# Side-chain swaps in a nanobody designed against Coq4

The target is the coenzyme Q (ubiquinone) biosynthesis protein Coq4 from an Anaerolineales bacterium.

Target sequence: MPSKLPLLRVRKKVVAWLIGQAVPILNGLRRPQPWPYSLAEMSQLPAGSLGAETAVFLKQRNFSLLPQYEIHDMIHTLLAYGTSTTEELRLQAFMWGNNSASFEGRGLFLLGLALLPELWPIMRADYRRGRRAAYQLSQWDFLALIACDMAHLRFQLEPPFHFSHHLGGY

Starting nanobody, numbered sequentially along the chain: EVQLVESGGGLVQTGDSLRLSCAASGSLSGLIYMAWFRQAPGKQRELVARVYRDGELDYADFAKVRFTISRDTAKQTVYLQMSSLRPEDTAVYYCAVLLITGEYWGQGTQVTVSS

Predicted complex (target, then binder):
Amino acid sequence: MPSKLPLLRVRKKVVAWLIGQAVPILNGLRRPQPWPYSLAEMSQLPAGSLGAETAVFLKQRNFSLLPQYEIHDMIHTLLAYGTSTTEELRLQAFMWGNNSASFEGRGLFLLGLALLPELWPIMRADYRRGRRAAYQLSQWDFLALIACDMAHLRFQLEPPFHFSHHLGGY
Amino acid sequence: EVQLVESGGGLVQTGDSLRLSCAASGSLSGLIYMAWFRQAPGKQRELVARVYRDGELDYADFAKVRFTISRDTAKQTVYLQMSSLRPEDTAVYYCAVLLITGEYWGQGTQVTVSS
């Protein structure tokens, strides 16, 4: 549908603009929580760790740590979702299916459904991915896990079926 | 809340063997690894060995030949078999467990190796 390309880009820009307006307002309403790492310190964590890989993810995009969004950026890295408007909506679909979406994330998901119906099939797949995950990300202590190898974290979240049955009652 | 109880430390002579045990109480849901660390007087705490939930093992260089980590999943217990002990192995040995929900430490057990 080539004739829909400008309208799609406009709709994506509207969603991105609304996110940009909401972030400073929501940050102003939240109590700051201290984050003990600078971006440089995260880069010095063990290679392949969640923290080190998040630092790579941010540096490749010329981003800095945004206060109160450090865990959000680690979730992007862990789940392998990029930073585009589409990828952010996909992340929120995952989080909703995982029972880990914030009120704001649910609002963004609904906005994406309303303005970007072209994304419904992929967002449904992301929702189902979140439902099938072995654990709810809202229960994760990301600061305690920051130095842990990302491959082990991904295995815990989304193990192959046969490993889930062999690992037992943990 | 996970609680860890170490046992098996003590005073031994160079060349002796010791087996440390660490029993975890509480749920290990979300287990990433169980591990042993040690801290000699005046030194920083350092990893000795860990076992990941999937069974993968990770040893410090000094431990690769002389120490063996193992676990009993049914008893929620991790062991450290230490062989050919040297005075340099004298330290407090700590059990650690990393879950997706946080990190837990035992109180430590003293191992002293006399010459």
């Amino acid at each position: 549908m080539p004739s829909k390309l400008p309208l799609l880009r406009v709709r994506k820009k509207v969603v991105a603009w609304l996110i940009g307006q909401a972030v400073p307002i929501l940050n102003g309403l939240r109590r700051p929580q201290p984050w003990p790492y600078s971006l440089a310190e995260m880069s010095q964590l063990p290679a392949g760790s969640l923290g080190a890989e998040t630092a790579v993810f941010l540096k490749q995009r010329n981003f800095s740590l945004l206060p109160q969004y450090e865990i959000h950026d680690m979730i992007h890295t862990l789940l392998a979702y990029g930073t585009s408007t589409t990828e952010e909506l996909r992340l929120q679909a995952f989080m909703w299916g995982n029972n880990s979406a914030s009120f704001e994330g649910r609002g963004l998901f609904l906005l994406g459904l309303a303005l970007l119906p072209e994304l419904w099939p992929i967002m449904r797949a992301d929702y189902r991915r979140g439902r099938r995950a072995a654990y709810q990300l809202s229960q994760w202590d990301f600061l305690a896990l920051i130095a842990c190898d990302m491959a082990h974290l991904r295995f815990q979240l989304e193990p192959p079926f046969h490993f889930s049955h062999h690992l037992g009652g943990y | 809340e996970v609680q860890l109880v170490e046992s098996g430390g003590g005073l031994v002579q160079t060349g002796d063997s010791l087996r440390l045990s660490c029993a975890a109480s509480g749920s290990l849901s979300g287990l990433i690894y169980m591990a042993w660390f040690r801290q000699a007087p005046g030194k920083q705490r350092e990893l000795v060995a860990r076992v990941y939930r999937d069974g993968e093992l990770d040893y410090a260089d000094f431990a690769k030949v002389r120490f063996t980590i193992s676990r009993d999943t049914a008893k929620q217990t991790v062991y450290l078999q230490m062989s050919s002990l040297r005075p340099e192995d004298t330290a407090v040995y700590y059990c650690a467990v990393l879950l997706i929900t946080g990190e837990y430490w035992g109180q430590g057990t003293q191992v002293t190796v006399s010459s």

Nothing here has been tested at the bench, and all structures and effects on binding are computed predictions.

## 1. Tyr52Val

The first parent, the best design so far, is the starting nanobody. Its CDR2 residue Tyr52 packs against the target's His152. What happens if valine takes its place?

Prediction: The candidate is predicted to bind much more weakly and is set aside. It has no reliable placement on the target. Valine is short and branched, so it probably cannot supply the broad surface that tyrosine offers His152.

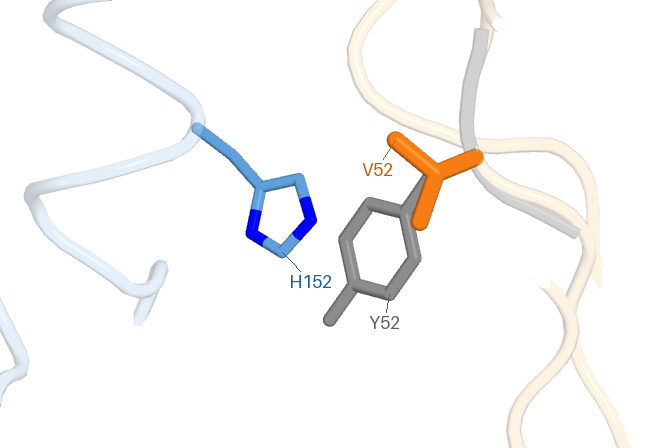
Tyr52Val overlaid on the parent's pose near His152, with the old side chain gray, the new one orange and the target's residues blue. Here and below, any dashes link polar atoms that lie close in one sampled model; the text goes by what most predictions agree on, which may be fewer bonds.

## 2. Tyr52His

Histidine offers a different aromatic ring at the same binder position. How does it compare with tyrosine as a partner for the target's His152?

Prediction: The predicted effect is strongly negative, and the parent stays. Again no trustworthy pose emerges. Aromatic character alone seems insufficient, perhaps because histidine is smaller and more polar than tyrosine.

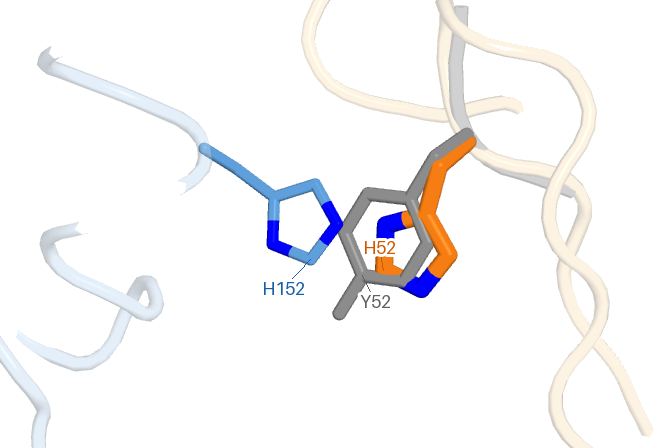
Tyr52His overlaid on the parent's pose, with the target's His152.

## 3. Leu28Ile

In CDR1, Leu28 rests against Tyr170, the target's last residue. What follows from replacing it with its isomer, isoleucine?

Prediction: The swap is predicted to be harmless but brings no gain, so it is not kept. Ile28 makes no lasting contact with the target. Chain ends are often mobile, which may be why the packing on Tyr170 can be lost at so little cost.

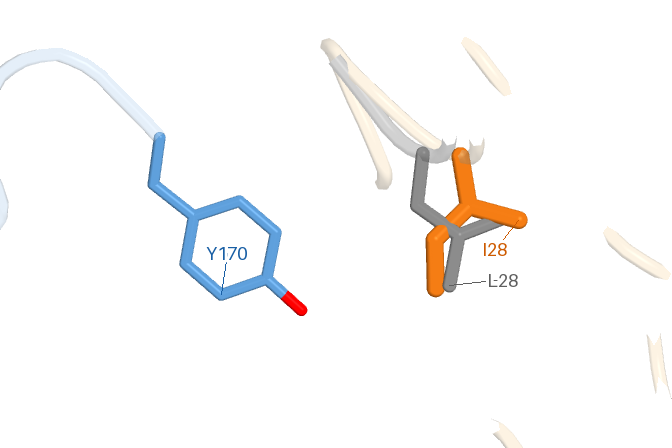
Leu28Ile and the target's Tyr170.

## 4. Tyr52Ile

Isoleucine is hydrophobic and somewhat larger than valine. How does the binder fare with it in place of the Tyr52 that leans on the target's His152?

Prediction: This candidate is predicted to bind far more weakly and is dropped. Its position on the target is uncertain. A branched hydrocarbon apparently cannot stand in for a flat ring here, suggesting that shape matters as well as hydrophobicity.

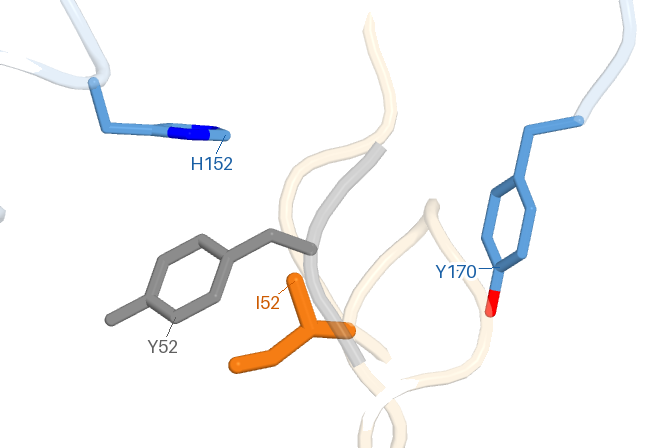
Tyr52Ile with the target's His152 and Tyr170.

## 5. Leu99Ala

Leu99 in CDR3 only grazes the target's Leu145. What does trimming it to alanine do?

Prediction: The predicted effect is about neutral, and the parent is retained. Ala99 still brushes Leu145, while elsewhere the binder's Leu28 loses its packing on the target's Tyr170. The leucine side chain at position 99 probably contributes little to the interface.

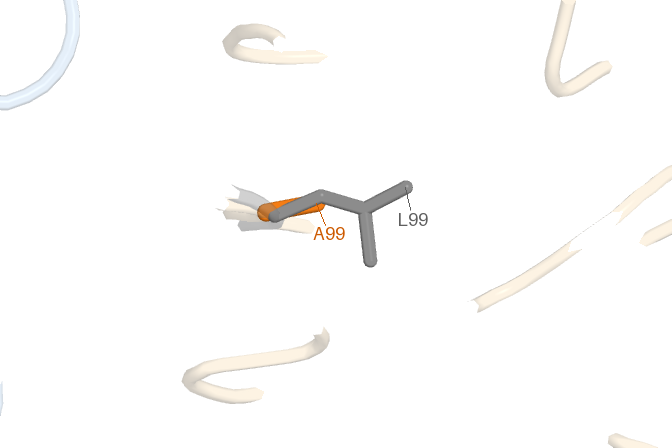
Leu99Ala, with no target residue near enough to be drawn.

## 6. Tyr52Ala

Alanine cuts the binder's Tyr52 back to a methyl group, removing the ring that meets the target's His152. What is the result?

Prediction: The swap is predicted to be very harmful and is discarded. No dependable pose is found. Since alanine is unlikely to cause crowding, the simplest inference is that the tyrosine itself provides something the interface needs.

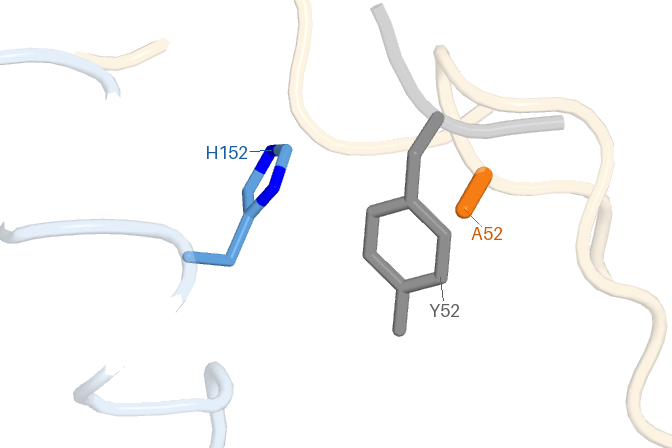
Tyr52Ala and the target's His152.

## 7. Ser29Asp

Ser29 in CDR1 lies at the edge of contact with the target's Tyr135 and Tyr170. How does a negatively charged aspartate do there?

Prediction: The candidate is predicted to bind more tightly and becomes the parent. Asp29 forms a hydrogen bond to Tyr135 and also packs against it. A carboxylate is a good acceptor for a tyrosine hydroxyl, and aspartate's reach probably suits a gap that serine leaves open.

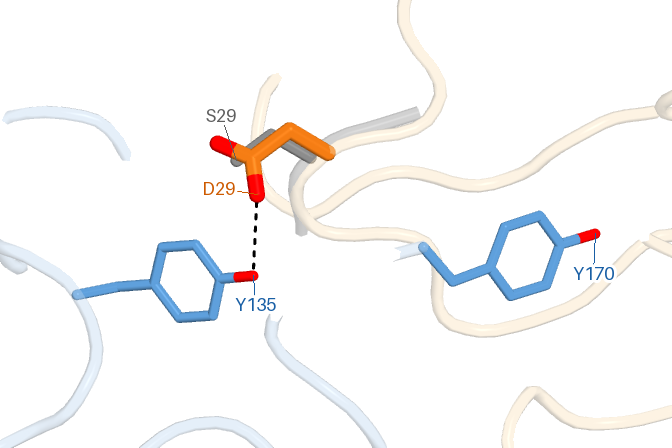
Ser29Asp with the target's Tyr135 and Tyr170.

## 8. Tyr52Gln

The parent now carries Asp29, and its Tyr52 still packs on the target's His152. What if Tyr52 becomes glutamine, which is flexible and polar?

Prediction: The predicted effect is negative, so tyrosine remains. Gln52 has no consistent contact with the target. The binder also loses the hydrogen bond from Glu56 to His152, the packing of Leu98 on Cys148 and that of Ile100 on Gln156. These wider losses suggest that the tyrosine helps seat both CDR2 and CDR3. The penalty is milder than for the earlier swaps here, though those were made on a different parent.

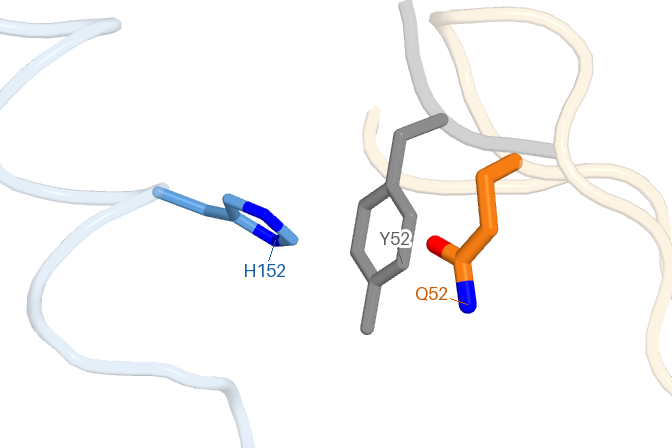
Tyr52Gln and the target's His152.

## 9. Gly30Glu

The backbone of Gly30 in CDR1 hydrogen-bonds to the target's Tyr135 and Gln156. What happens when this position gains a glutamate side chain?

Prediction: Binding is predicted to be much weaker, and the swap is rejected. The candidate cannot be placed with confidence. Glycine allows close approach and unusual backbone angles, so glutamate may crowd the site or reshape the loop.

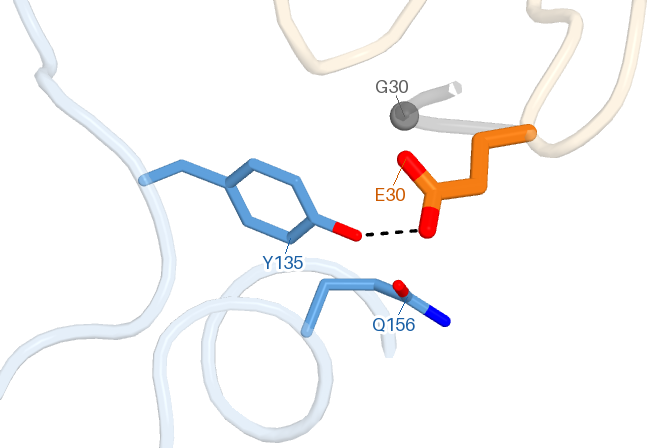
Gly30Glu with the target's Tyr135 and Gln156.

## 10. Ile32Phe

In this parent, Ile32 of CDR1 lightly touches the target's Leu145, Cys148 and Leu153. How does the larger phenylalanine compare?

Prediction: It is predicted to be very harmful, and Ile32 stays. The complex has no convincing arrangement. Light contact need not mean spare room: a rigid ring may not fit between the loop and these target residues.

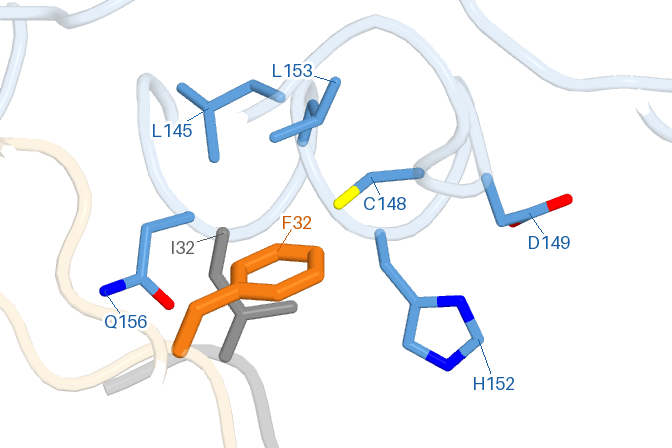
Ile32Phe with the target's Leu145, Cys148, Asp149, His152, Leu153 and Gln156.

## 11. Asp29Met

The binder's Asp29 both hydrogen-bonds to and packs on the target's Tyr135. What is the effect of a longer, nonpolar methionine?

Prediction: The predicted effect is strongly negative, so aspartate is kept. No reliable pose results. Losing the hydrogen bond is probably only part of the cause, since the starting design holds a pose with a serine that lacks it. Methionine's length or hydrophobicity may also be a poor fit.

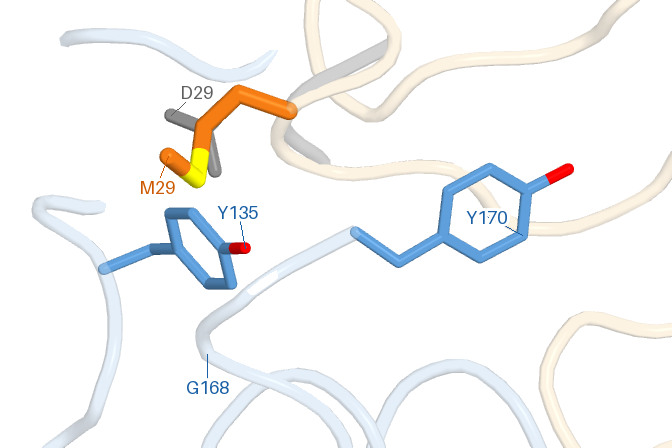
Asp29Met overlaid on the parent's pose, with the target's Tyr135, Gly168 and Tyr170.

## 12. Arg53Ser

Arg53 in CDR2 hydrogen-bonds to the target's Tyr135 and Gln156 and to the backbone of Leu167, against which it also packs. What does a swap to serine do?

Prediction: The candidate is predicted to bind far more weakly and goes no further. Its placement is unresolved. Arginine combines a long stem with a hydrogen-bond-donating tip, and serine is probably too short to reach the same partners.

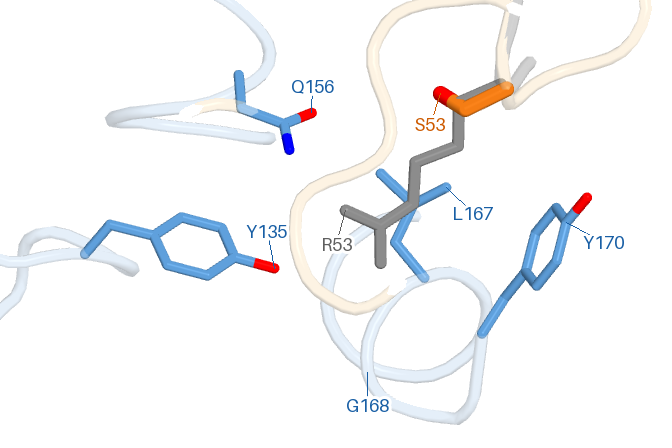
Arg53Ser overlaid on the parent's pose, with the target's Tyr135, Gln156, Leu167, Gly168 and Tyr170.

## 13. Glu103Arg

Glu103 in CDR3 makes only glancing contact with the target's Ala144. What comes of reversing its charge with arginine?

Prediction: The swap is predicted to be helpful, and the candidate, carrying both Asp29 and Arg103, becomes the parent. Arg103 still only skims Ala144, but the binder's Arg53 gains packing against the target's Phe155. The contacts at position 103 do not explain the gain, which might come indirectly from altered charge or a shift in pose.

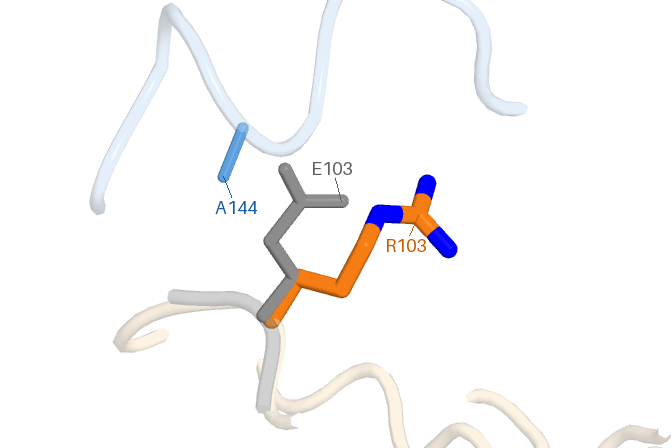
Glu103Arg and the target's Ala144.

## 14. Asp29Thr

Threonine is small and polar but uncharged. How does it perform in place of the binder's Asp29, which packs on and hydrogen-bonds to the target's Tyr135?

Prediction: Weaker binding is predicted, and the parent stands. Thr29 keeps the packing on Tyr135 but loses the hydrogen bond. Taken with serine and methionine, this suggests that small polar residues preserve the pose, while the carboxylate adds a useful interaction.

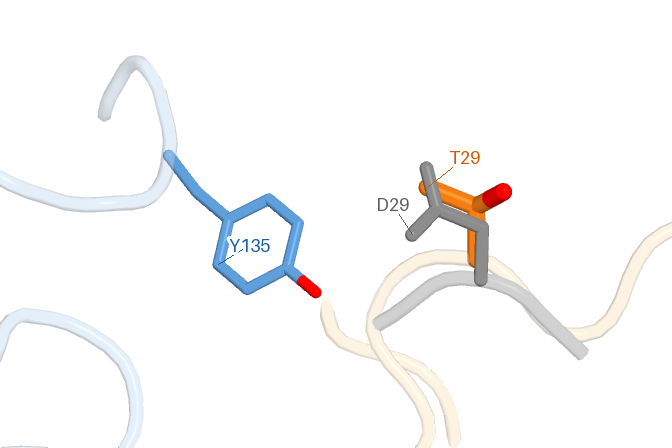
Asp29Thr and the target's Tyr135.

## 15. Leu98Phe

Leu98 in CDR3 sits against the target's Ala144, Leu145 and Cys148. What happens with phenylalanine on this nonpolar patch?

Prediction: The predicted effect is strongly negative, and leucine is retained. Despite its greater size, Phe98 forms no stable contact with the target. The patch seems to suit leucine's shape, and a wider, stiffer ring may be unable to settle into it.

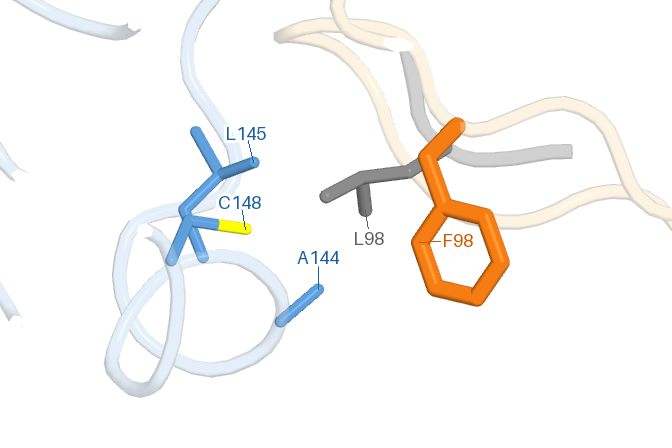
Leu98Phe with the target's Ala144, Leu145 and Cys148.

## 16. Ile100Thr

Ile100 in CDR3 packs on the target's Tyr135, Trp140 and Gln156, and its backbone hydrogen-bonds to that of the target's Asp141. How does threonine, also branched but smaller and polar, fare?

Prediction: This swap is predicted to be very harmful and is not carried forward. The candidate lacks a credible pose. Threonine could in principle make the same backbone bond, so the likelier cause is the loss of hydrophobic bulk against the aromatic rings.

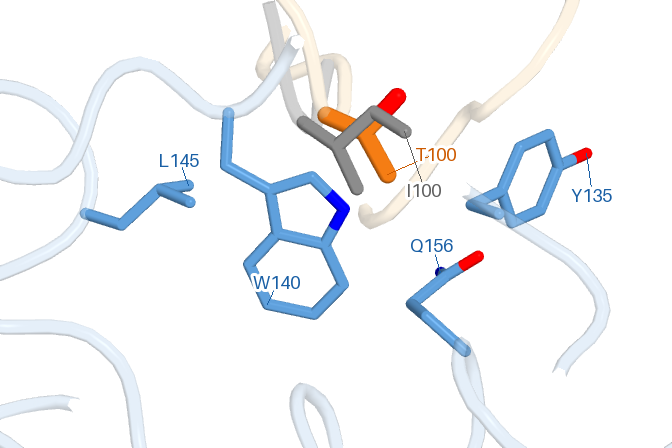
Ile100Thr overlaid on the parent's pose, with the target's Tyr135, Trp140, Leu145 and Gln156.

## 17. Glu56Pro

Glu56 in CDR2 forms a hydrogen bond with the target's His152. What does proline do in its place?

Prediction: The candidate is predicted to bind more weakly, leaving the parent in place. Pro56 has only marginal contact with His152. The hydrogen bond is gone, but proline also restricts the backbone and lacks an amide hydrogen, so the penalty may come from disturbing CDR2.

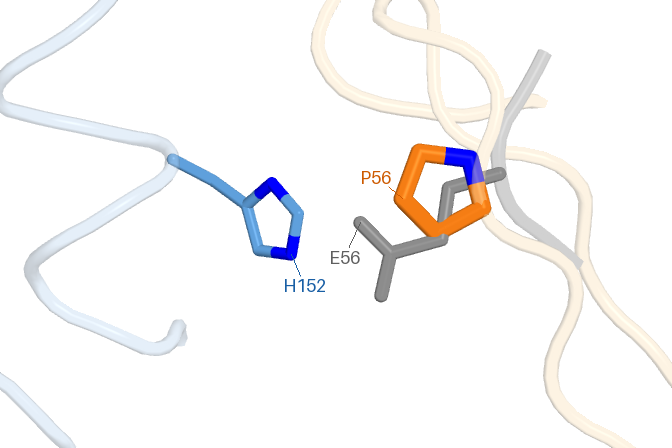
Glu56Pro and the target's His152.

## 18. Glu56Val

Valine has an ordinary backbone and a nonpolar side chain. What if it replaces the binder's Glu56, the hydrogen-bond partner of the target's His152?

Prediction: The swap is predicted to be harmless, with no advantage over the parent, and is not adopted. Val56 has no persistent target contact. The hydrogen bond therefore seems dispensable, which points to backbone constraint as the likely trouble with proline.

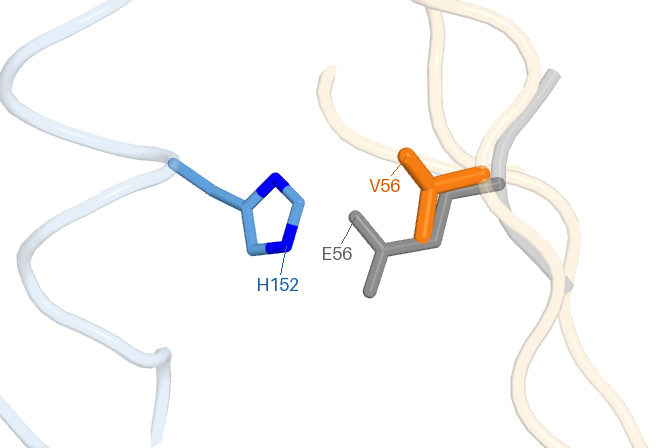
Glu56Val and the target's His152.

## The best design

The best design is candidate 13, which differs from the start by Ser29Asp + Glu103Arg. It is predicted to bind much more tightly than the starting nanobody, although confidence in its modelled interface is only moderate.

Final sequence: EVQLVESGGGLVQTGDSLRLSCAASGSLDGLIYMAWFRQAPGKQRELVARVYRDGELDYADFAKVRFTISRDTAKQTVYLQMSSLRPEDTAVYYCAVLLITGRYWGQGTQVTVSS

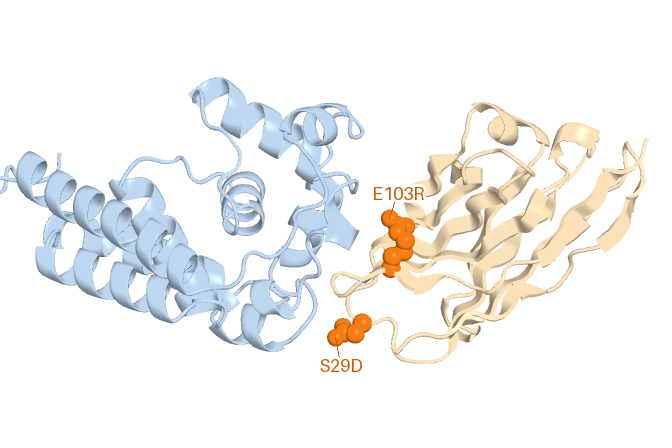
The whole final complex, with the target pale blue, the binder pale orange and the side chains that differ from the start as orange spheres.

## What this target wants from a binder

The predictions favor well-fitted packing at a few binder positions. Tyrosine at 52, against the target's His152, outperforms every replacement tried. Leucine at 98 covers the target's Ala144, Leu145 and Cys148, and isoleucine at 32 meets Cys148 and Gln156. Isoleucine at 100 packs on the target's Tyr135, Trp140 and Gln156 while pairing its backbone with Asp141.

They also favor polar contacts to the target's Tyr135 and Gln156. Aspartate at binder position 29 and the backbone of Gly30 hydrogen-bond to Tyr135. The backbone of Leu31 and the long Arg53 bond to Gln156, with Arg53 also resting on the target's Phe155. Arginine is preferred to glutamate at binder position 103, for reasons that remain unclear.

Binder positions 28, 56 and 99 tolerate isoleucine, valine and alanine respectively, without predicted gain. The predictions argue against replacing Tyr52, shortening Arg53, or putting glutamate at 30, phenylalanine at 32 or 98, methionine or threonine at 29, proline at 56, or the smaller, polar threonine at 100.